Interviewer: The target is a glycosyltransferase from Enterobacteriaceae, possibly a single domain of it: MFVGRLDEQKDPLTLIKAFELIEKKYPNVYLDIVGDGELKGHCEELVEKLKIQDKVIFHGWVEKPYSFYLNCNVFICPSKYEAFGFIFVEAAYFKKPIITTNVEGIPEVVVDSKMGYLIKPGNFLDLSKRMTNLLESNSLCVAMGEYGHKYVTSNFDIEKCIEKYQAVYDDL

The starting design is a 76-residue minibinder: SAVRRLARALLRALRVARRVGPDAMDRADELALQGFRILDNFRDGYITREQAIERLEELIEETERVIEEFERQAAQ

Where do they meet?

Designer: The binder's second helix lies across target helices bearing F86, Y93, I158, I162 and Y165. Its first and third helices help enclose the target's tail, Y169 to L172. Every structure and binding effect here is a computational prediction, with no measurement behind it.

Interviewer: The first step is D29->F, in the second helix, where the aspartate rests against target Y93 and I158. What happens to complex formation?

Designer: It is predicted to be favoured. The ring keeps those partners and adds target V89, V152, T153 and F156. This largely hydrophobic pocket probably suits phenylalanine better than a charge that is costly to bury. This variant becomes the current lead.

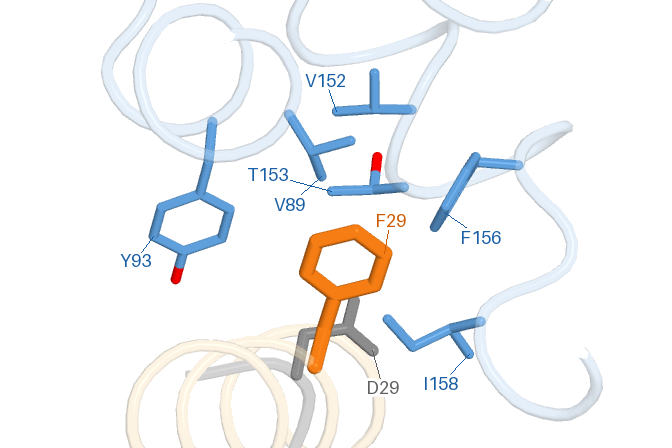
D29->F among target V89, Y93, V152, T153, F156 and I158, with the old side chain gray, the new one orange and target residues blue. Here and below, any dashes link polar atoms that lie close in one sampled model; the discussion ignores those that don't recur across predictions.

Interviewer: Next are D26->L and F42->Y. D26 hydrogen-bonds to target Y93 and H149, and F42 lies against target Y169 and L172. What is the net effect on binding?

Designer: None is predicted, so the lead stays. Leucine gives up the hydrogen bonds but still touches Y93, and tyrosine keeps the old ring's contacts. Binder E30 now bonds to Y93, which may compensate.

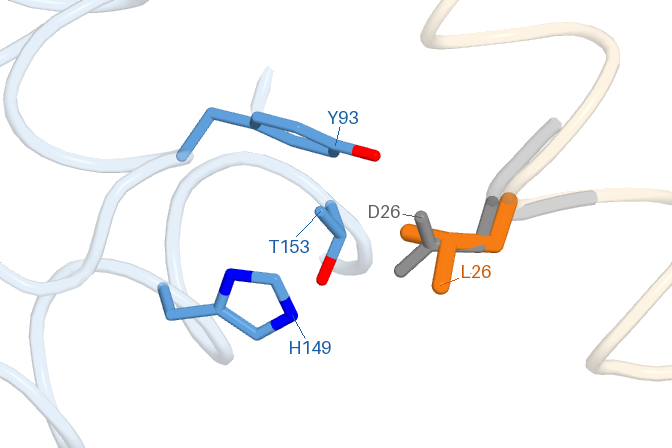
D26->L beside target Y93, H149 and T153.

Interviewer: Now F42->Y comes with L56->Q, replacing a third-helix leucine that also touches target L172. Is recognition compromised?

Designer: No, it looks unaffected in the model, and neither edit is kept. Glutamine only grazes L172, while Y42 holds its usual contacts. The leucine's contact seems dispensable here.

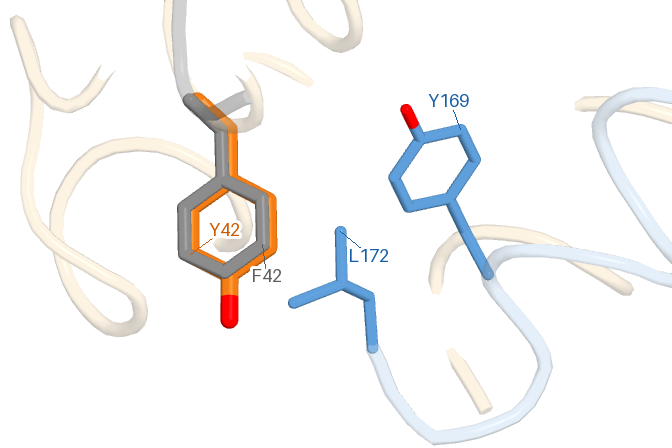
F42->Y beside target Y169 and L172.

Interviewer: Would R4->Q with I53->M make the binder better? R4, in the first helix, forms a salt bridge with target D170, and I53 touches target L172.

Designer: Probably not; the prediction is worse. Glutamine hydrogen-bonds to D170 and touches target Q166, while methionine still meets L172. Losing the charge pair could matter, but so could replacing a branched side chain with a flexible one.

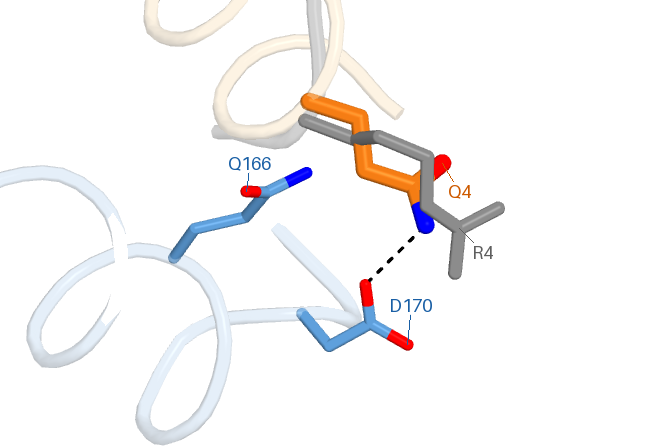
R4->Q near target Q166 and D170.

Interviewer: Take E30->R and Y46->F. E30 touches target Y93. Y46, in a loop, contacts target W61 and D36, hydrogen-bonding to the latter's backbone. How does complex formation respond?

Designer: It is predicted to be unaffected, so the lead stands. Arginine hydrogen-bonds to Y93, and phenylalanine keeps the ring contacts without the hydroxyl's bond. Binder D26 loses its bond to target H149. Small gains and losses may cancel.

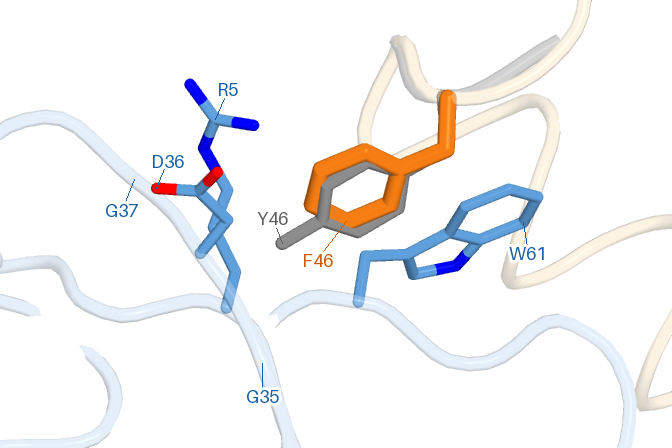
Y46->F near target R5, D36 and W61.

Interviewer: What is the net effect of A7->Y and D44->P? A7 touches target Q166, and D44 has a backbone hydrogen bond with target R5.

Designer: A predicted loss in binding. Tyrosine adds target I162 and Y165, but proline hardly reaches R5, and binder D40 loses its bond to Y165. Proline may distort the end of the second helix, or the ring may crowd its neighbours.

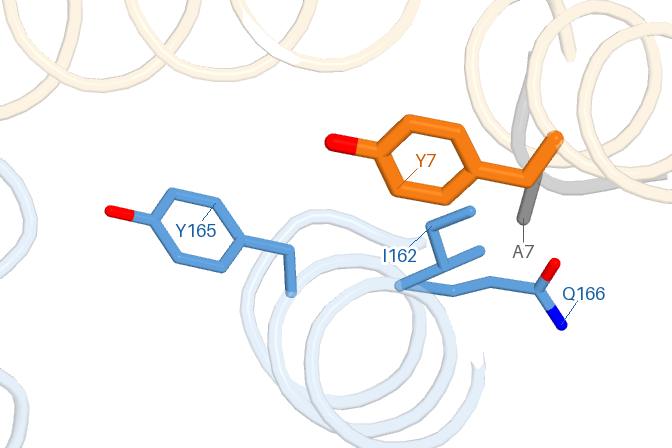
A7->Y beside target I162, Y165 and Q166.

Interviewer: Do L11->I, Q34->R and R55->K compromise recognition? L11 touches target E159 and I162, Q34 brushes target Y66, and R55 pairs with target E63.

Designer: Yes, according to the prediction. Each replacement keeps its predecessor's contacts, so those don't explain it. Elsewhere, binder F29 loses target F156 and binder D26 loses target H149, hinting at a small shift around the pocket.

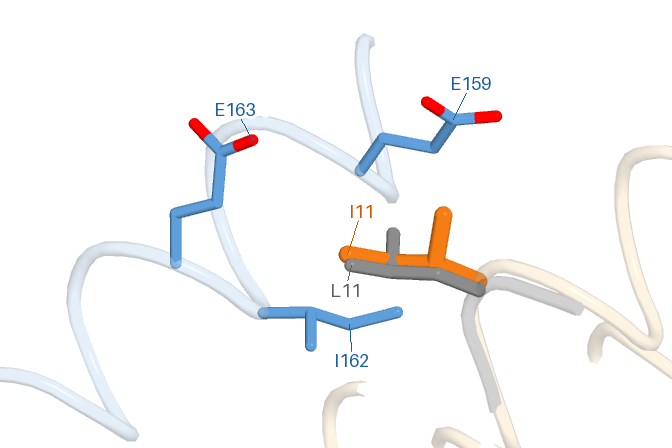
L11->I beside target E159, I162 and E163.

Interviewer: Would R4->K, A7->P and L14->M improve things? These first-helix residues meet target D170, Q166 and I158, respectively.

Designer: Probably not; predicted binding looks unchanged, and the lead stays. Lysine and methionine make no lasting contact, while proline touches target I162 and Y169. The binder's first residues lose their bonds to the target's tail, but binder L10 and L11 reach I158, perhaps compensating. The R4 salt bridge evidently isn't always needed.

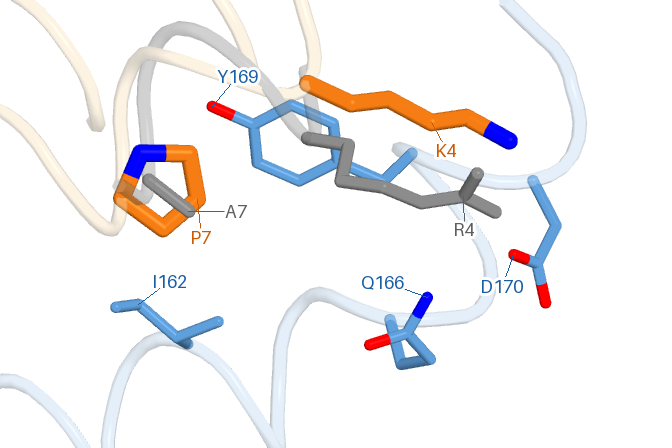
A7->P and R4->K near target I162, Q166, Y169 and D170.

Interviewer: Consider R37->W and N41->R. R37 touches target P65 and F86 and forms a salt bridge with E90. N41 touches target W61 and bonds to the backbone of E63. What happens to complex formation?

Designer: It is predicted to be disfavoured. Tryptophan retains only P65, and arginine only W61. The lost salt bridge and hydrogen bond are the likely cost, though their shares can't be separated.

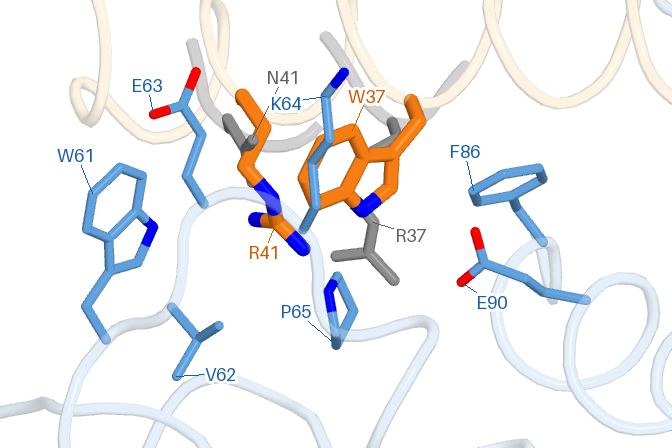
R37->W and N41->R near target W61, E63, P65, F86 and E90.

Interviewer: Next come Q34->F, F42->Y and R49->E. Q34 skims target Y66, and F42 touches target Y169 and L172. R49 touches L172 too, and holds target D171 by a salt bridge and a bond to its backbone. The net effect?

Designer: A predicted gain in binding, and all three enter the current lead. F34 settles against Y66, Y42 keeps the same partners, and E49 retains only L172. The new aromatic contact is a plausible cause, since earlier variants with Y42 were neutral, but nothing isolates it.

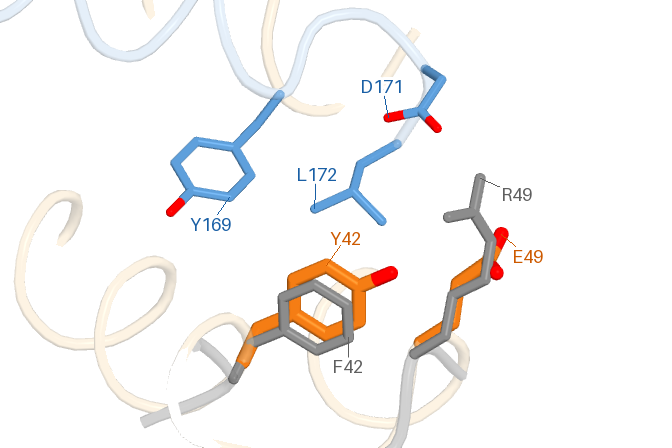
F42->Y and R49->E beside target Y169, D171 and L172.

Interviewer: Do L33->E and I47->M compromise recognition? L33 lies against target F86 and Y93, and I47 against target W61.

Designer: Yes, the predicted loss is large. The model finds no reliable placement for the binder, so there are no new contacts to read. I suspect the cost of burying glutamate against aromatic rings, although methionine may contribute.

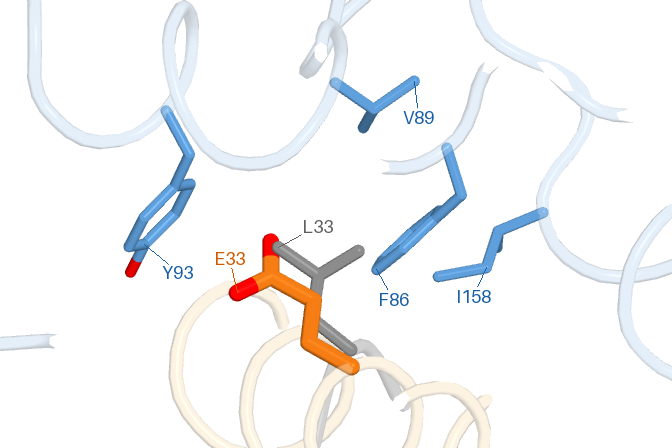
L33->E with target F86, V89, Y93 and I158.

Interviewer: Would A9->R and G35->Y make the binder better? Neither old residue has a stable contact with the target.

Designer: Probably, yes; the pair is predicted to improve binding and joins the lead. R9 stays off the target. Y35 lies against target I162 and Y165 and hydrogen-bonds to the backbone of I162 and Q166. It likely fills space that glycine leaves empty, and replacing glycine may also steady the helix.

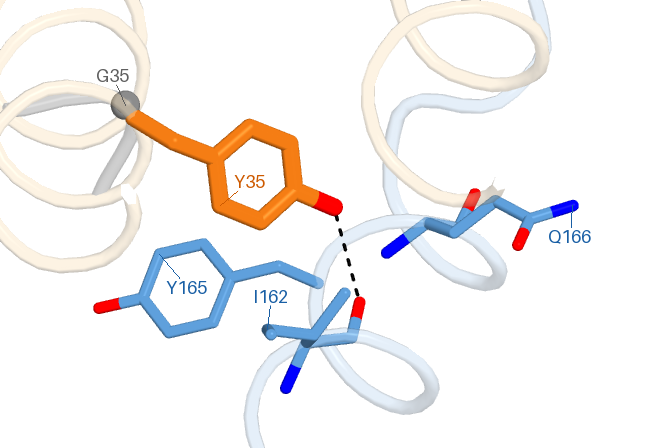
G35->Y beside target I162, Y165 and Q166.

Interviewer: Now M25->W and E49->R. M25 has no consistent target contact, and E49 touches target L172. How does complex formation fare?

Designer: It is predicted to be favoured, and both carry forward. Tryptophan meets target I158 and bonds to the backbone of T153, extending the patch around binder F29. The restored arginine regains its bond to the backbone of target D171, and should suit that acidic tail better. Either edit could help.

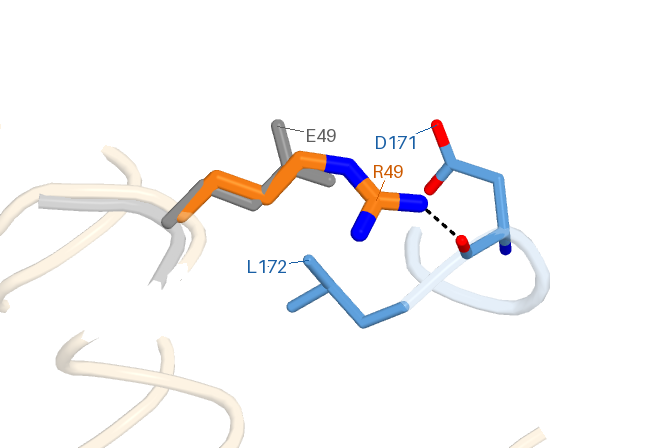
E49->R beside target D171 and L172.

Interviewer: What is the net effect of F29->Y, A32->S and Y35->R? F29 fills its pocket, A32 touches target I158 and I162, and Y35 has the contacts just described.

Designer: A large predicted loss. Y29 bonds to the backbone of target V152 but loses F156, and serine loses I162. Arginine keeps only the bond to I162's backbone. All three add polarity to a hydrophobic surface, which probably explains the drop.

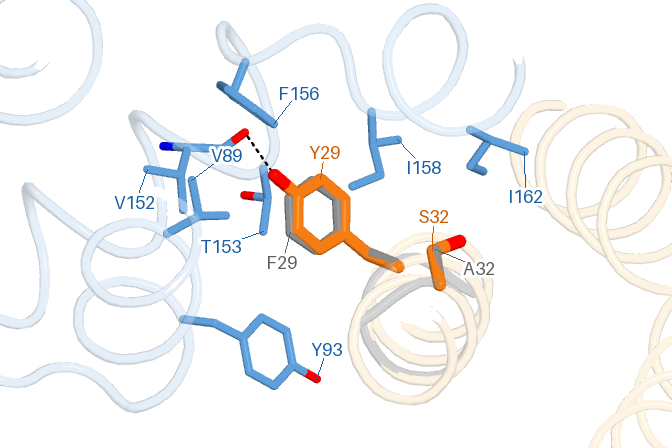
F29->Y and A32->S among target V89, Y93, V152, T153, F156, I158 and I162.

Interviewer: Do D26->E and A52->E compromise recognition? D26 hydrogen-bonds with target Y93 and H149, while A52, in the third helix, grazes target L172.

Designer: Yes, severely, in the prediction. E26 keeps those bonds, and E52 only brushes target Y169. However, binder S1, A2 and V3 lose contacts with target D170 and L172. A bigger, negative residue at 52 may unsettle the acidic tail, though that is unproven.

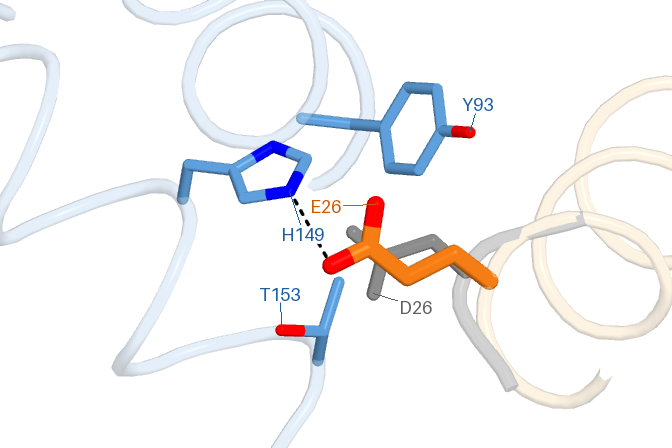
D26->E beside target Y93, H149 and T153.

Interviewer: Would R4->Y, L33->M and Y35->L be an improvement? R4 meets target Q166 and D170, L33 touches target Y93, and Y35 sits against target I162 and Y165.

Designer: Probably not; predicted binding is worse. Methionine spreads to target Y66, F86 and F94, but Y4 has no stable contact and L35 scarcely reaches I162. Losing the tyrosine's fit and hydrogen bonds at 35 may outweigh methionine's reach.

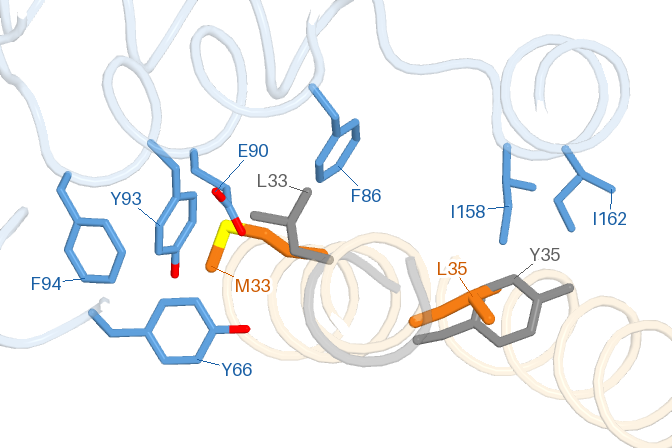
L33->M and Y35->L near target Y66, F86, Y93, F94, I158 and I162.

Interviewer: Try R18->T and F29->L. R18 forms a salt bridge with target E159, and F29 occupies the pocket beside target Y93. What becomes of complex formation?

Designer: It is predicted to be strongly disfavoured. Threonine loses the bridge, and leucine no longer reaches target V89, V152 or F156. Being hydrophobic seems insufficient without filling the pocket, though the lost charge pair may share the blame.

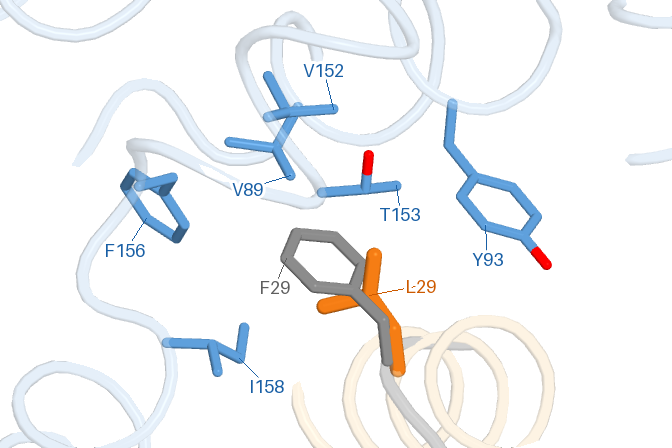
F29->L among target V89, Y93, V152, T153, F156 and I158.

Interviewer: What is the net effect of F36->M and L39->V? F36 touches target F86, I158, C161, I162 and Y165, and L39 touches target Y165 and Y169.

Designer: No net effect is predicted, and the lead stays. Methionine keeps all but I162, and valine keeps both tyrosines. These central positions appear to tolerate somewhat smaller hydrophobic side chains.

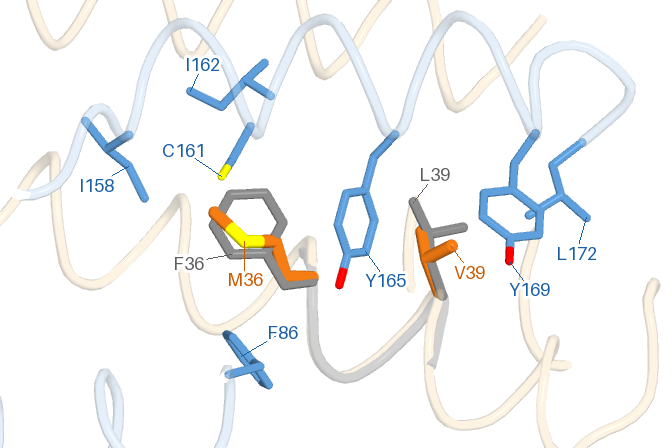
F36->M and L39->V among target F86, I158, C161, I162, Y165, Y169 and L172.

Interviewer: Which design comes out best overall?

Designer: The one carrying A9->R, M25->W, D29->F, Q34->F, G35->Y and F42->Y, with R49 restored. It is predicted to bind far better than the start, with a confidently modelled interface.

Its sequence is: SAVRRLARRLLRALRVARRVGPDAWDRAFELALFYFRILDNYRDGYITREQAIERLEELIEETERVIEEFERQAAQ

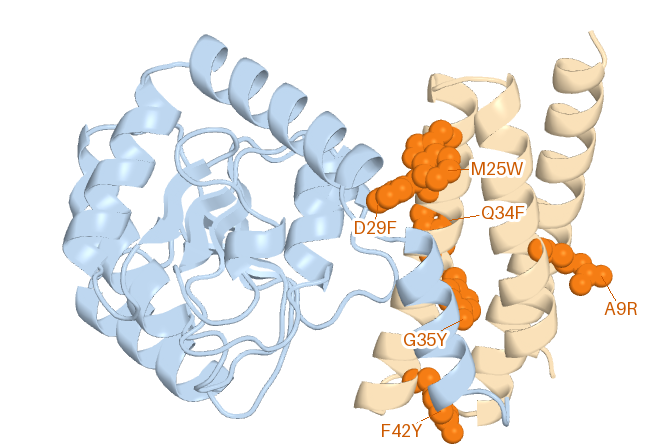
The final complex, with the target pale blue, the binder pale orange and side chains that differ from the start as orange spheres.

Interviewer: So what does this target want from a binder?

Designer: The predictions favour a second helix with large nonpolar side chains facing the target. The clearest case is phenylalanine at binder position 29, in the pocket lined by target V89, Y93, F156 and I158. From combined edits, they also favour tyrosine at 35 against target I162 and Y165, tryptophan at 25 and phenylalanine at 34. Positions 32, 33, 36 and 39 are best kept hydrophobic, with some freedom of size at the last two.

Around that core, they favour keeping binder R18 and R37 opposite target E159 and E90, N41 by the backbone of target E63, and R49 near the acidic tail. The things to avoid, though each is seen only alongside other edits, are glutamate at 33 or 52, proline at 44, and smaller or more polar replacements for F29 and Y35.